Researcher: The target is a DUF4242 domain-containing protein from Rhodobacterales: MSLQLLCRLDTTDPAALRAALSDDAEDQRNAGLSLLQLWTEDGANTLWCLFEANDRAKAEAWLQRAAADTHGRRAGVTGSQAHFLRTA

The starting nanobody, numbered sequentially along its chain, is: EVQLVESGGGLVQPGGSLRLSCAASGFTIGDYTMSWVRQAPGKGLEWVSYISRGSGTTNYADSVKGRFTISRDNSKNTLYLQMNSLRAEDTASYYCARFAEGGFHFDVWGQGTLVTVSS

A model of the two together, with the target as the first chain:
Amino acid sequence: MSLQLLCRLDTTDPAALRAALSDDAEDQRNAGLSLLQLWTEDGANTLWCLFEANDRAKAEAWLQRAAADTHGRRAGVTGSQAHFLRTA
Amino acid sequence: EVQLVESGGGLVQPGGSLRLSCAASGFTIGDYTMSWVRQAPGKGLEWVSYISRGSGTTNYADSVKGRFTISRDNSKNTLYLQMNSLRAEDTASYYCARFAEGGFHFDVWGQGTLVTVSS
Repeated sequence: MSLQLLCRLDTTDPAALRAALSDDAEDQRNAGLSLLQLWTEDGANTLWCLFEANDRAKAEAWLQRAAADTHGRRAGVTGSQAHFLRTA
Repeated sequence: EVQLVESGGGLVQPGGSLRLSCAASGFTIGDYTMSWVRQAPGKGLEWVSYISRGSGTTNYADSVKGRFTISRDNSKNTLYLQMNSLRAEDTASYYCARFAEGGFHFDVWGQGTLVTVSS
């Protein structure tokens, strides 16, 4: 039974945010996160990313680190959402 | 007015202990995941610990696990960080922060309290 994490990131600079997410790959892997899909929202400066999450606690800590480490320094993030999901 | 105010920082020798406090006003602290985040001189922000809303599940960065304990007292609307076995690398400004509900950003920050660990 796989846990997934769906994130929404609003940004003033979608290209810079995509680059920042790519640069974060090692930290994602260490948090047990595997990026399954990355979307840009049509007509909006918003990225959606879907991760498989192998460890709920490590994923929650990653969200904290992302909030602390990359806000203000990465990609003009103006808003965010995070949802832990399981297949219905 | 929503506010977080940290206190308890100071100079301490390696191996020592300090307890930080964070007084919240304008909201109920137990309704939000609350975090400690630190910034060493000349460095970026580093997440330290959180305590979850409601249930009070705690989590810690690997660098502090086993030495630091986060807690809260809902009757005093106050968050705490007990720091034991302090090391030079724990030297930083420590910030209390409210984790935004439904997102992954901090929407309220304190002004920070400085902890210096030095011989």

Modeller: Every structure and outcome here comes from computational prediction, with nothing measured in a lab.

Researcher: What does G102I+H105T do in the binder's CDR3?

Modeller: It comes out behind the starting design, which remains our template, the best so far. I102 keeps the backbone hydrogen bond with target A82, but T105 loses the histidine's bond to target S80. That loss may matter, though the two changes cannot be judged separately.

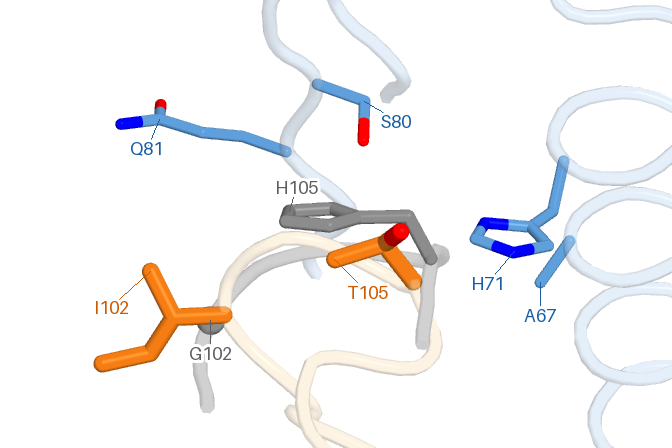
G102I+H105T near target A67, H71, S80 and Q81, with old side chains gray, new ones orange and target residues blue. Only one of the repeated predictions is pictured each time, with dashes for its possible hydrogen bonds; the description keeps to bonds found in a majority of the models.

Researcher: And F106W, in the same loop?

Modeller: That mutant comes out ahead in the prediction and becomes the template. Both rings rest against Q64, A67 and A68 on the target's helix. With the partners unchanged, the larger indole may simply cover this patch better, where small alanines leave room.

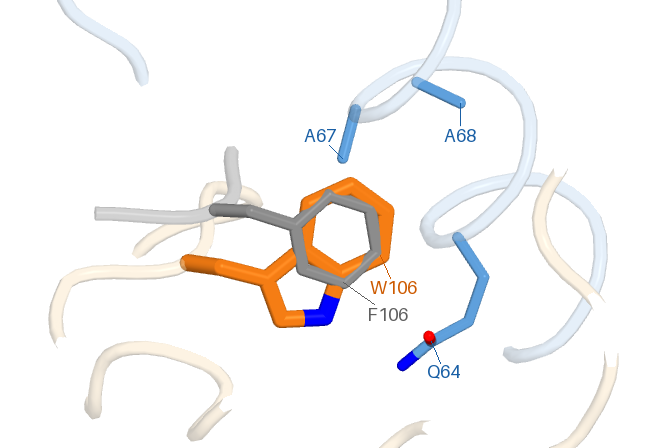
F106W beside target Q64, A67 and A68.

Researcher: What about N59V in CDR2?

Modeller: It falls far behind. The asparagine hydrogen-bonds to the backbone of target A57, whereas valine only grazes target A61. A short nonpolar side chain cannot make that bond and apparently offers too little in exchange.

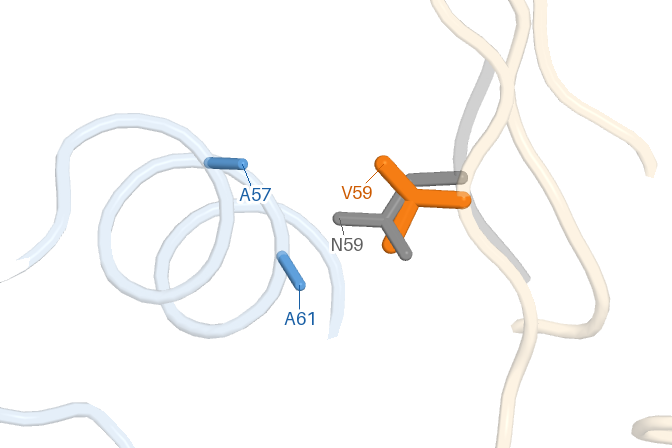
N59V with target A57 and A61.

Researcher: How does F104W+H105R fare in CDR3?

Modeller: The prediction puts it behind. Binder F104 sits between the target's helix and strands, against C7, L9, L63, A66 and S80 through A82. Tryptophan keeps those partners, adds target W62 and bonds to the backbone of target L63. Meanwhile, R105 has no stable contact to replace the histidine's bond to target S80. Neither change can be blamed alone.

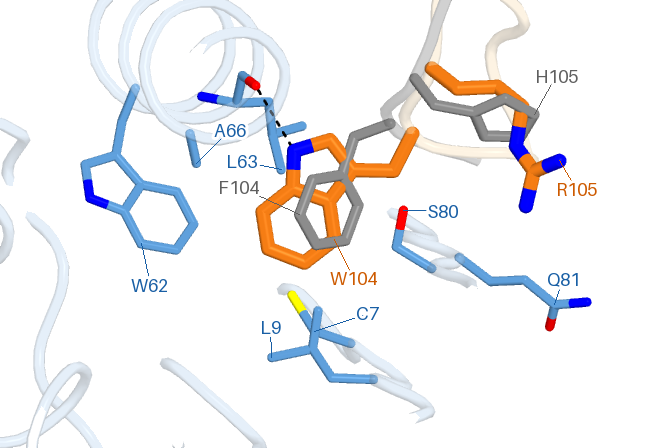
F104W+H105R among target C7, L9, W62, L63, A66, S80 and Q81.

Researcher: What happens next door, with G103Y?

Modeller: It comes out far behind. The glycine only brushes the target strand at S80 through A82. Tyrosine leans on target Q81 and forms a backbone bond to S80, while binder F104 loses its own bond there. A side chain here may shift how the loop seats its neighbouring ring.

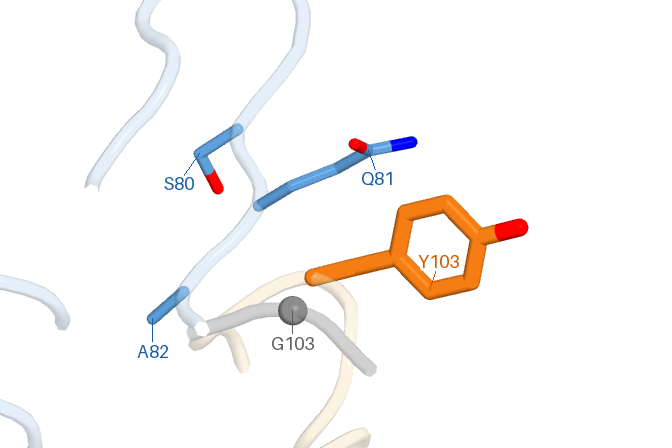
G103Y alongside target S80, Q81 and A82.

Researcher: And S55E in CDR2?

Modeller: It finishes about level, so the template stays. Neither serine nor glutamate has a lasting contact with the target, which probably explains why the added charge matters little.

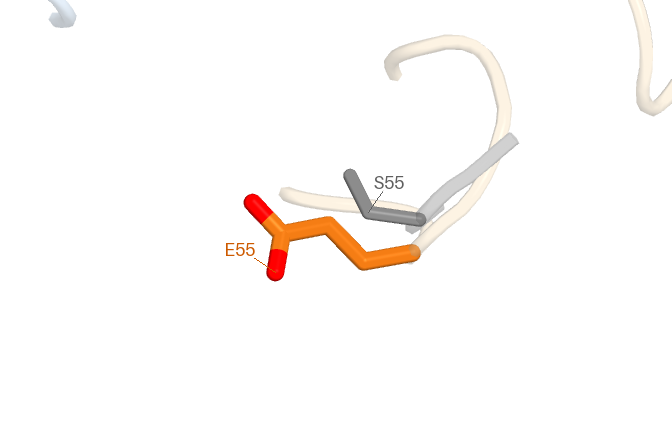
S55E, with no target residue near enough to draw.

Researcher: What does F104T give?

Modeller: A mutant far behind the template. Threonine gains a hydrogen bond to target S80 but gives up the ring's contacts with target C7, L9, A66 and Q81. This largely hydrophobic pocket seems to need filling more than it needs another polar bond.

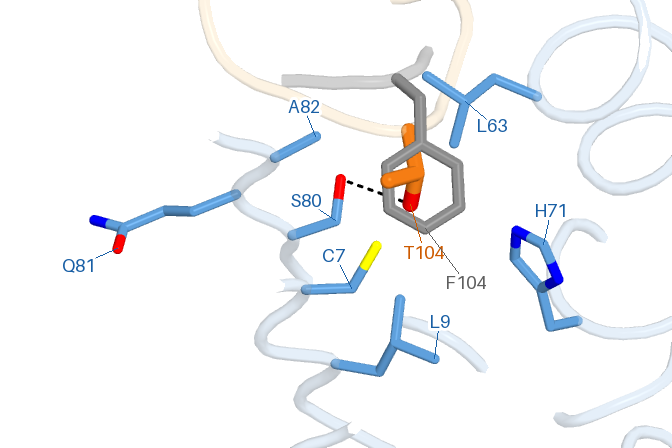
F104T with target C7, L9, L63, H71 and S80 through A82.

Researcher: What about T33S+F104W, spanning CDR1 and CDR3?

Modeller: That lands far behind too. Binder residue 33 only skims target Q64 either way. W104 again reaches target W62, and here A67, but no longer packs along S80 through A82, and binder W47 loses its bond to target Q64. The ring may be seated differently, though either change could be responsible.

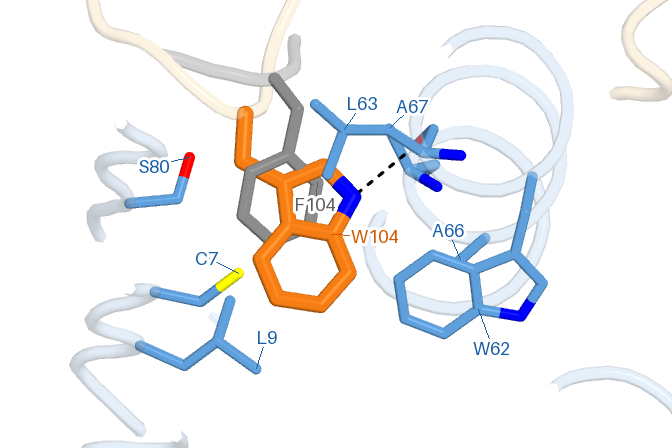
F104W amid target C7, L9, W62, L63, A66, A67 and S80.

Researcher: And F99S+F104Y, both in CDR3?

Modeller: It comes out far behind, with no reliable placement from which to read new contacts. In the template, F99 lies against target L63, Q64 and A67. Serine removes that ring, while tyrosine would bring a hydroxyl into a mostly nonpolar pocket; both are plausible costs.

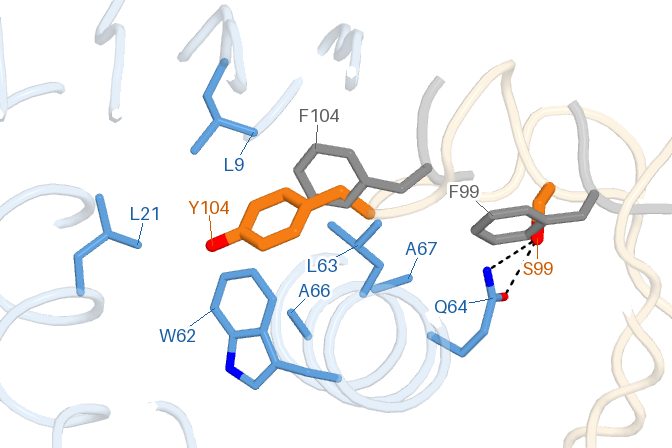
F99S+F104Y with target L9, L21, W62, L63, Q64, A66 and A67.

Researcher: How does S55G+W106F compare?

Modeller: The prediction places it far behind. Binder residue 55 still has no settled contact. F106 meets the same helix residues as tryptophan, but framework L45 loses target A68. Undoing the earlier gain probably contributes, and glycine may loosen CDR2, but the contacts hardly explain so large a drop.

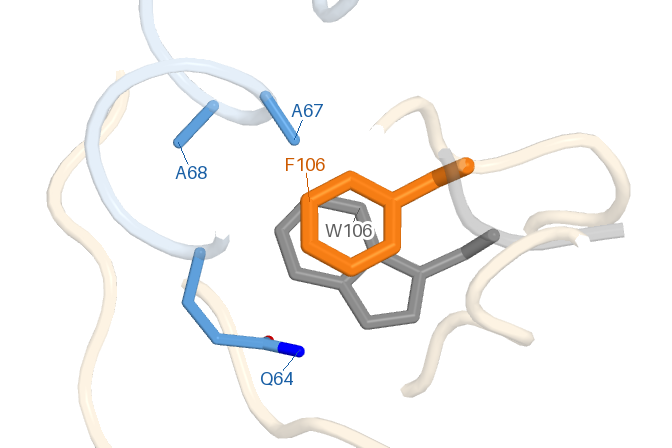
W106F beside target Q64, A67 and A68.

Researcher: What about R53G+E101V, in CDR2 and CDR3?

Modeller: It comes out ahead, and both changes join F106W in the template. Neither position holds a consistent target contact before or after, so the contacts do not explain the gain. Replacing these charged side chains might alter loop shape or electrostatics.

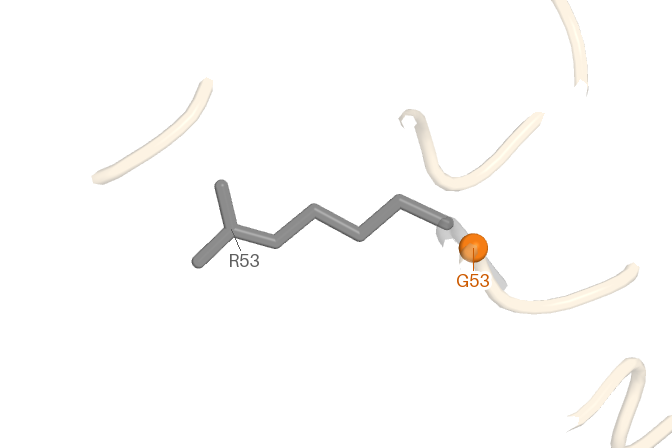
R53G, with no target residue close enough to show.

Researcher: On that template, what does G103L do?

Modeller: It drops far behind. Where glycine only brushed the strand, L103 makes a backbone bond to target S80, and binder H105 loses its bond there. Target E60 also switches its hydrogen bond from binder Y50 to T33. As with tyrosine, replacing the glycine seems to disturb the fit around F104.

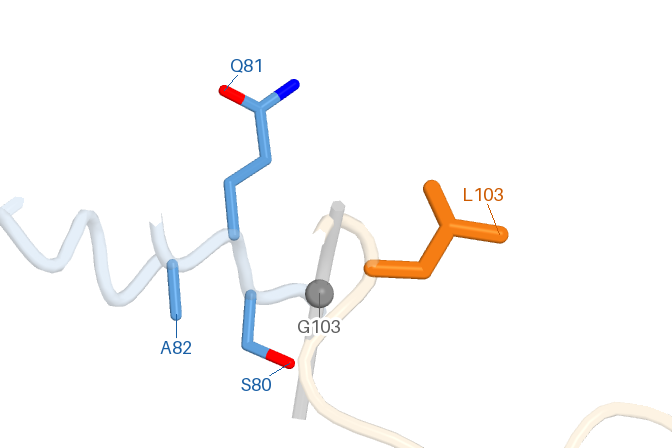
G103L next to target S80, Q81 and A82.

Researcher: And G103L+F104W together?

Modeller: The pair comes out ahead and becomes the template. L103 only skims the strand, much as glycine did. W104 keeps the phenylalanine's packing, adds target W62, and bonds to the backbone of target L63 instead of to S80. Since leucine alone falls far behind, tryptophan makes the difference in this setting. Yet the earlier F104W mutants trail their template, so its benefit appears to depend on the surrounding residues.

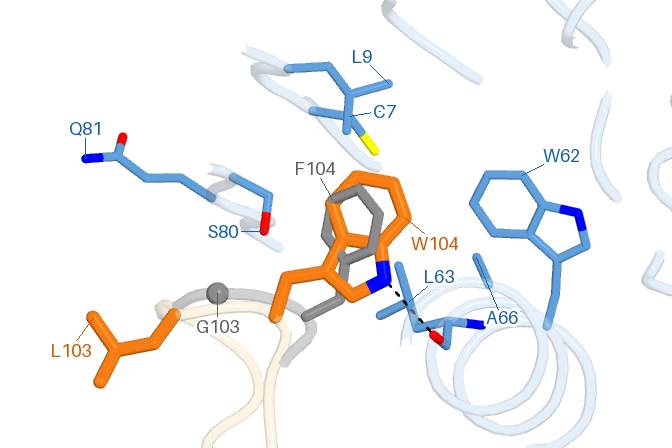
G103L+F104W among target C7, L9, W62, L63, A66, S80 and Q81.

Researcher: What does A100E do in CDR3?

Modeller: It moves ahead in the prediction and is carried forward. Neither alanine nor glutamate steadily touches the target, but neighbouring binder V101 gains contact with target A82. The benefit may be indirect, through the loop's shape.

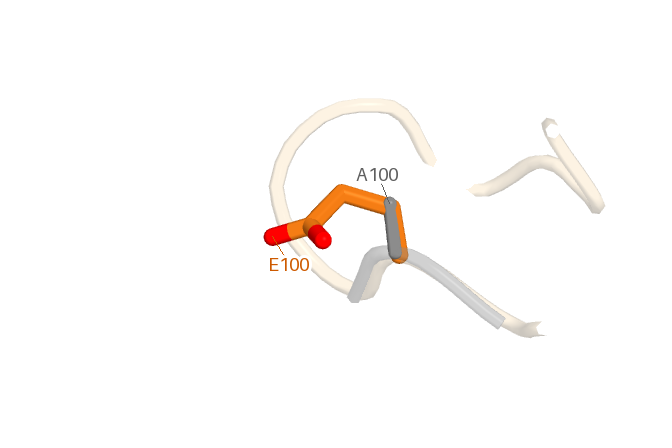
A100E, with no target residue within drawing range.

Researcher: How about M34I+S55E, in CDR1 and CDR2?

Modeller: The result is essentially a tie, and neither change is kept. Both positions lack stable target contacts before and after, consistent with their having little effect.

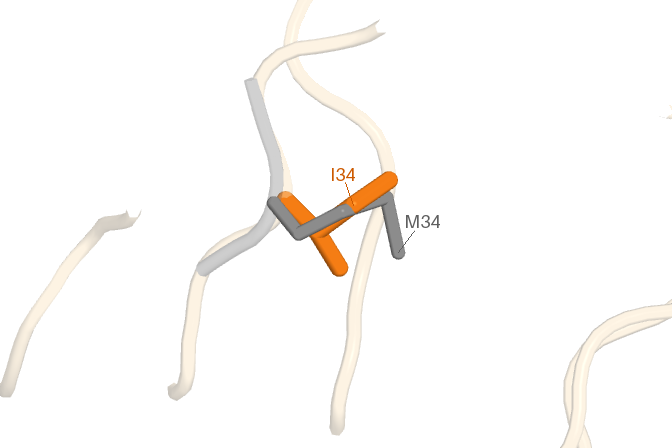
M34I, with no target residue nearby to display.

Researcher: And S55E+T57I within CDR2?

Modeller: About level again, leaving the template as it is. E55 still finds no partner, and binder residue 57 only grazes target A57 as either threonine or isoleucine. The extra hydrophobic surface seems to go unused.

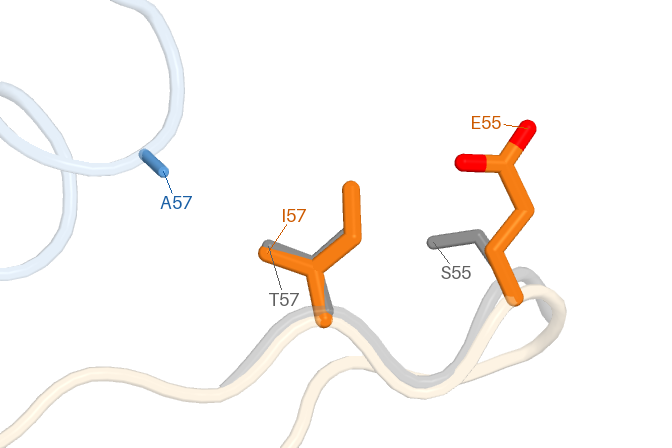
S55E+T57I with target A57.

Researcher: What happens with N59Y?

Modeller: It comes out roughly even, so the template keeps asparagine. Tyrosine gives up the bond to the backbone of target A57 but lies against target K58 and A61. That packing may repay the lost bond, which the shorter valine apparently cannot do.

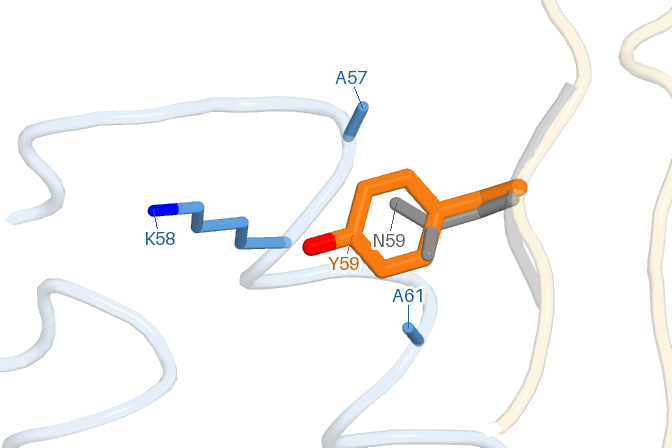
N59Y beside target A57, K58 and A61.

Researcher: And W104L?

Modeller: It ends up far behind. Leucine retains packing only with target L63 and S80, losing the rest of the pocket and the bond to the L63 backbone. Being hydrophobic seems insufficient here without the breadth of an aromatic ring.

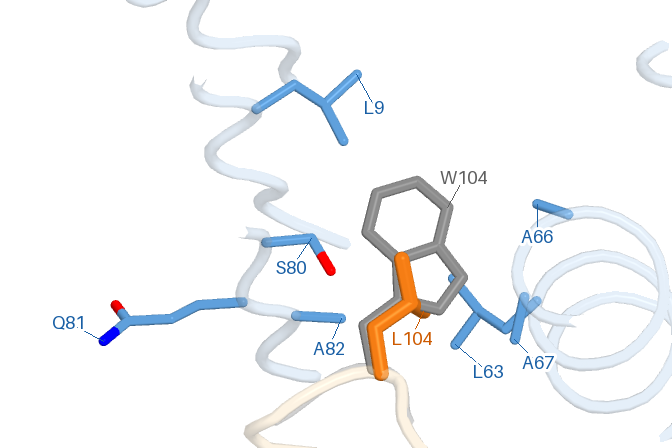
W104L with target L9, L63, A66, A67 and S80 through A82.

Researcher: Which design is best overall?

Modeller: The template carrying R53G+A100E+E101V+G103L+F104W+F106W comes out far ahead of the start, with a confidently predicted interface. Its sequence is: EVQLVESGGGLVQPGGSLRLSCAASGFTIGDYTMSWVRQAPGKGLEWVSYISGGSGTTNYADSVKGRFTISRDNSKNTLYLQMNSLRAEDTASYYCARFEVGLWHWDVWGQGTLVTVSS

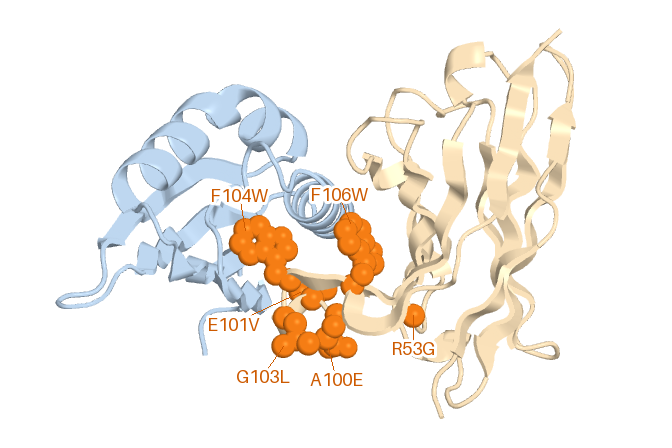
The whole final complex, with the target pale blue, the binder pale orange and side chains that differ from the start as orange spheres.

Researcher: What does this target want from a binder?

Modeller: The predictions favor a large aromatic at binder position 104, filling the pocket between the target's helix and strands, with tryptophan preferred alongside L103. They also favor tryptophan at 106, over target Q64, A67 and A68. Binder W47, Y50 and F99 lay further rings along that helix, while T33 and S35 hydrogen-bond to target E60 and Q64 respectively. Along the strand, the backbones of binder G102 and L103 bond to target A82 and S80, and binder V101 adds nonpolar packing. Binder position 59 appears to need either asparagine's hydrogen bond or a ring large enough to pack.

The predictions argue against smaller, nonaromatic residues at 104, valine at 59, and a bulky residue at 103 while 104 is phenylalanine. Changes at binder positions 34, 55 and 57 show no gain. Neighbouring CDR3 changes are best judged together, since one that falls behind alone can come out ahead with a partner.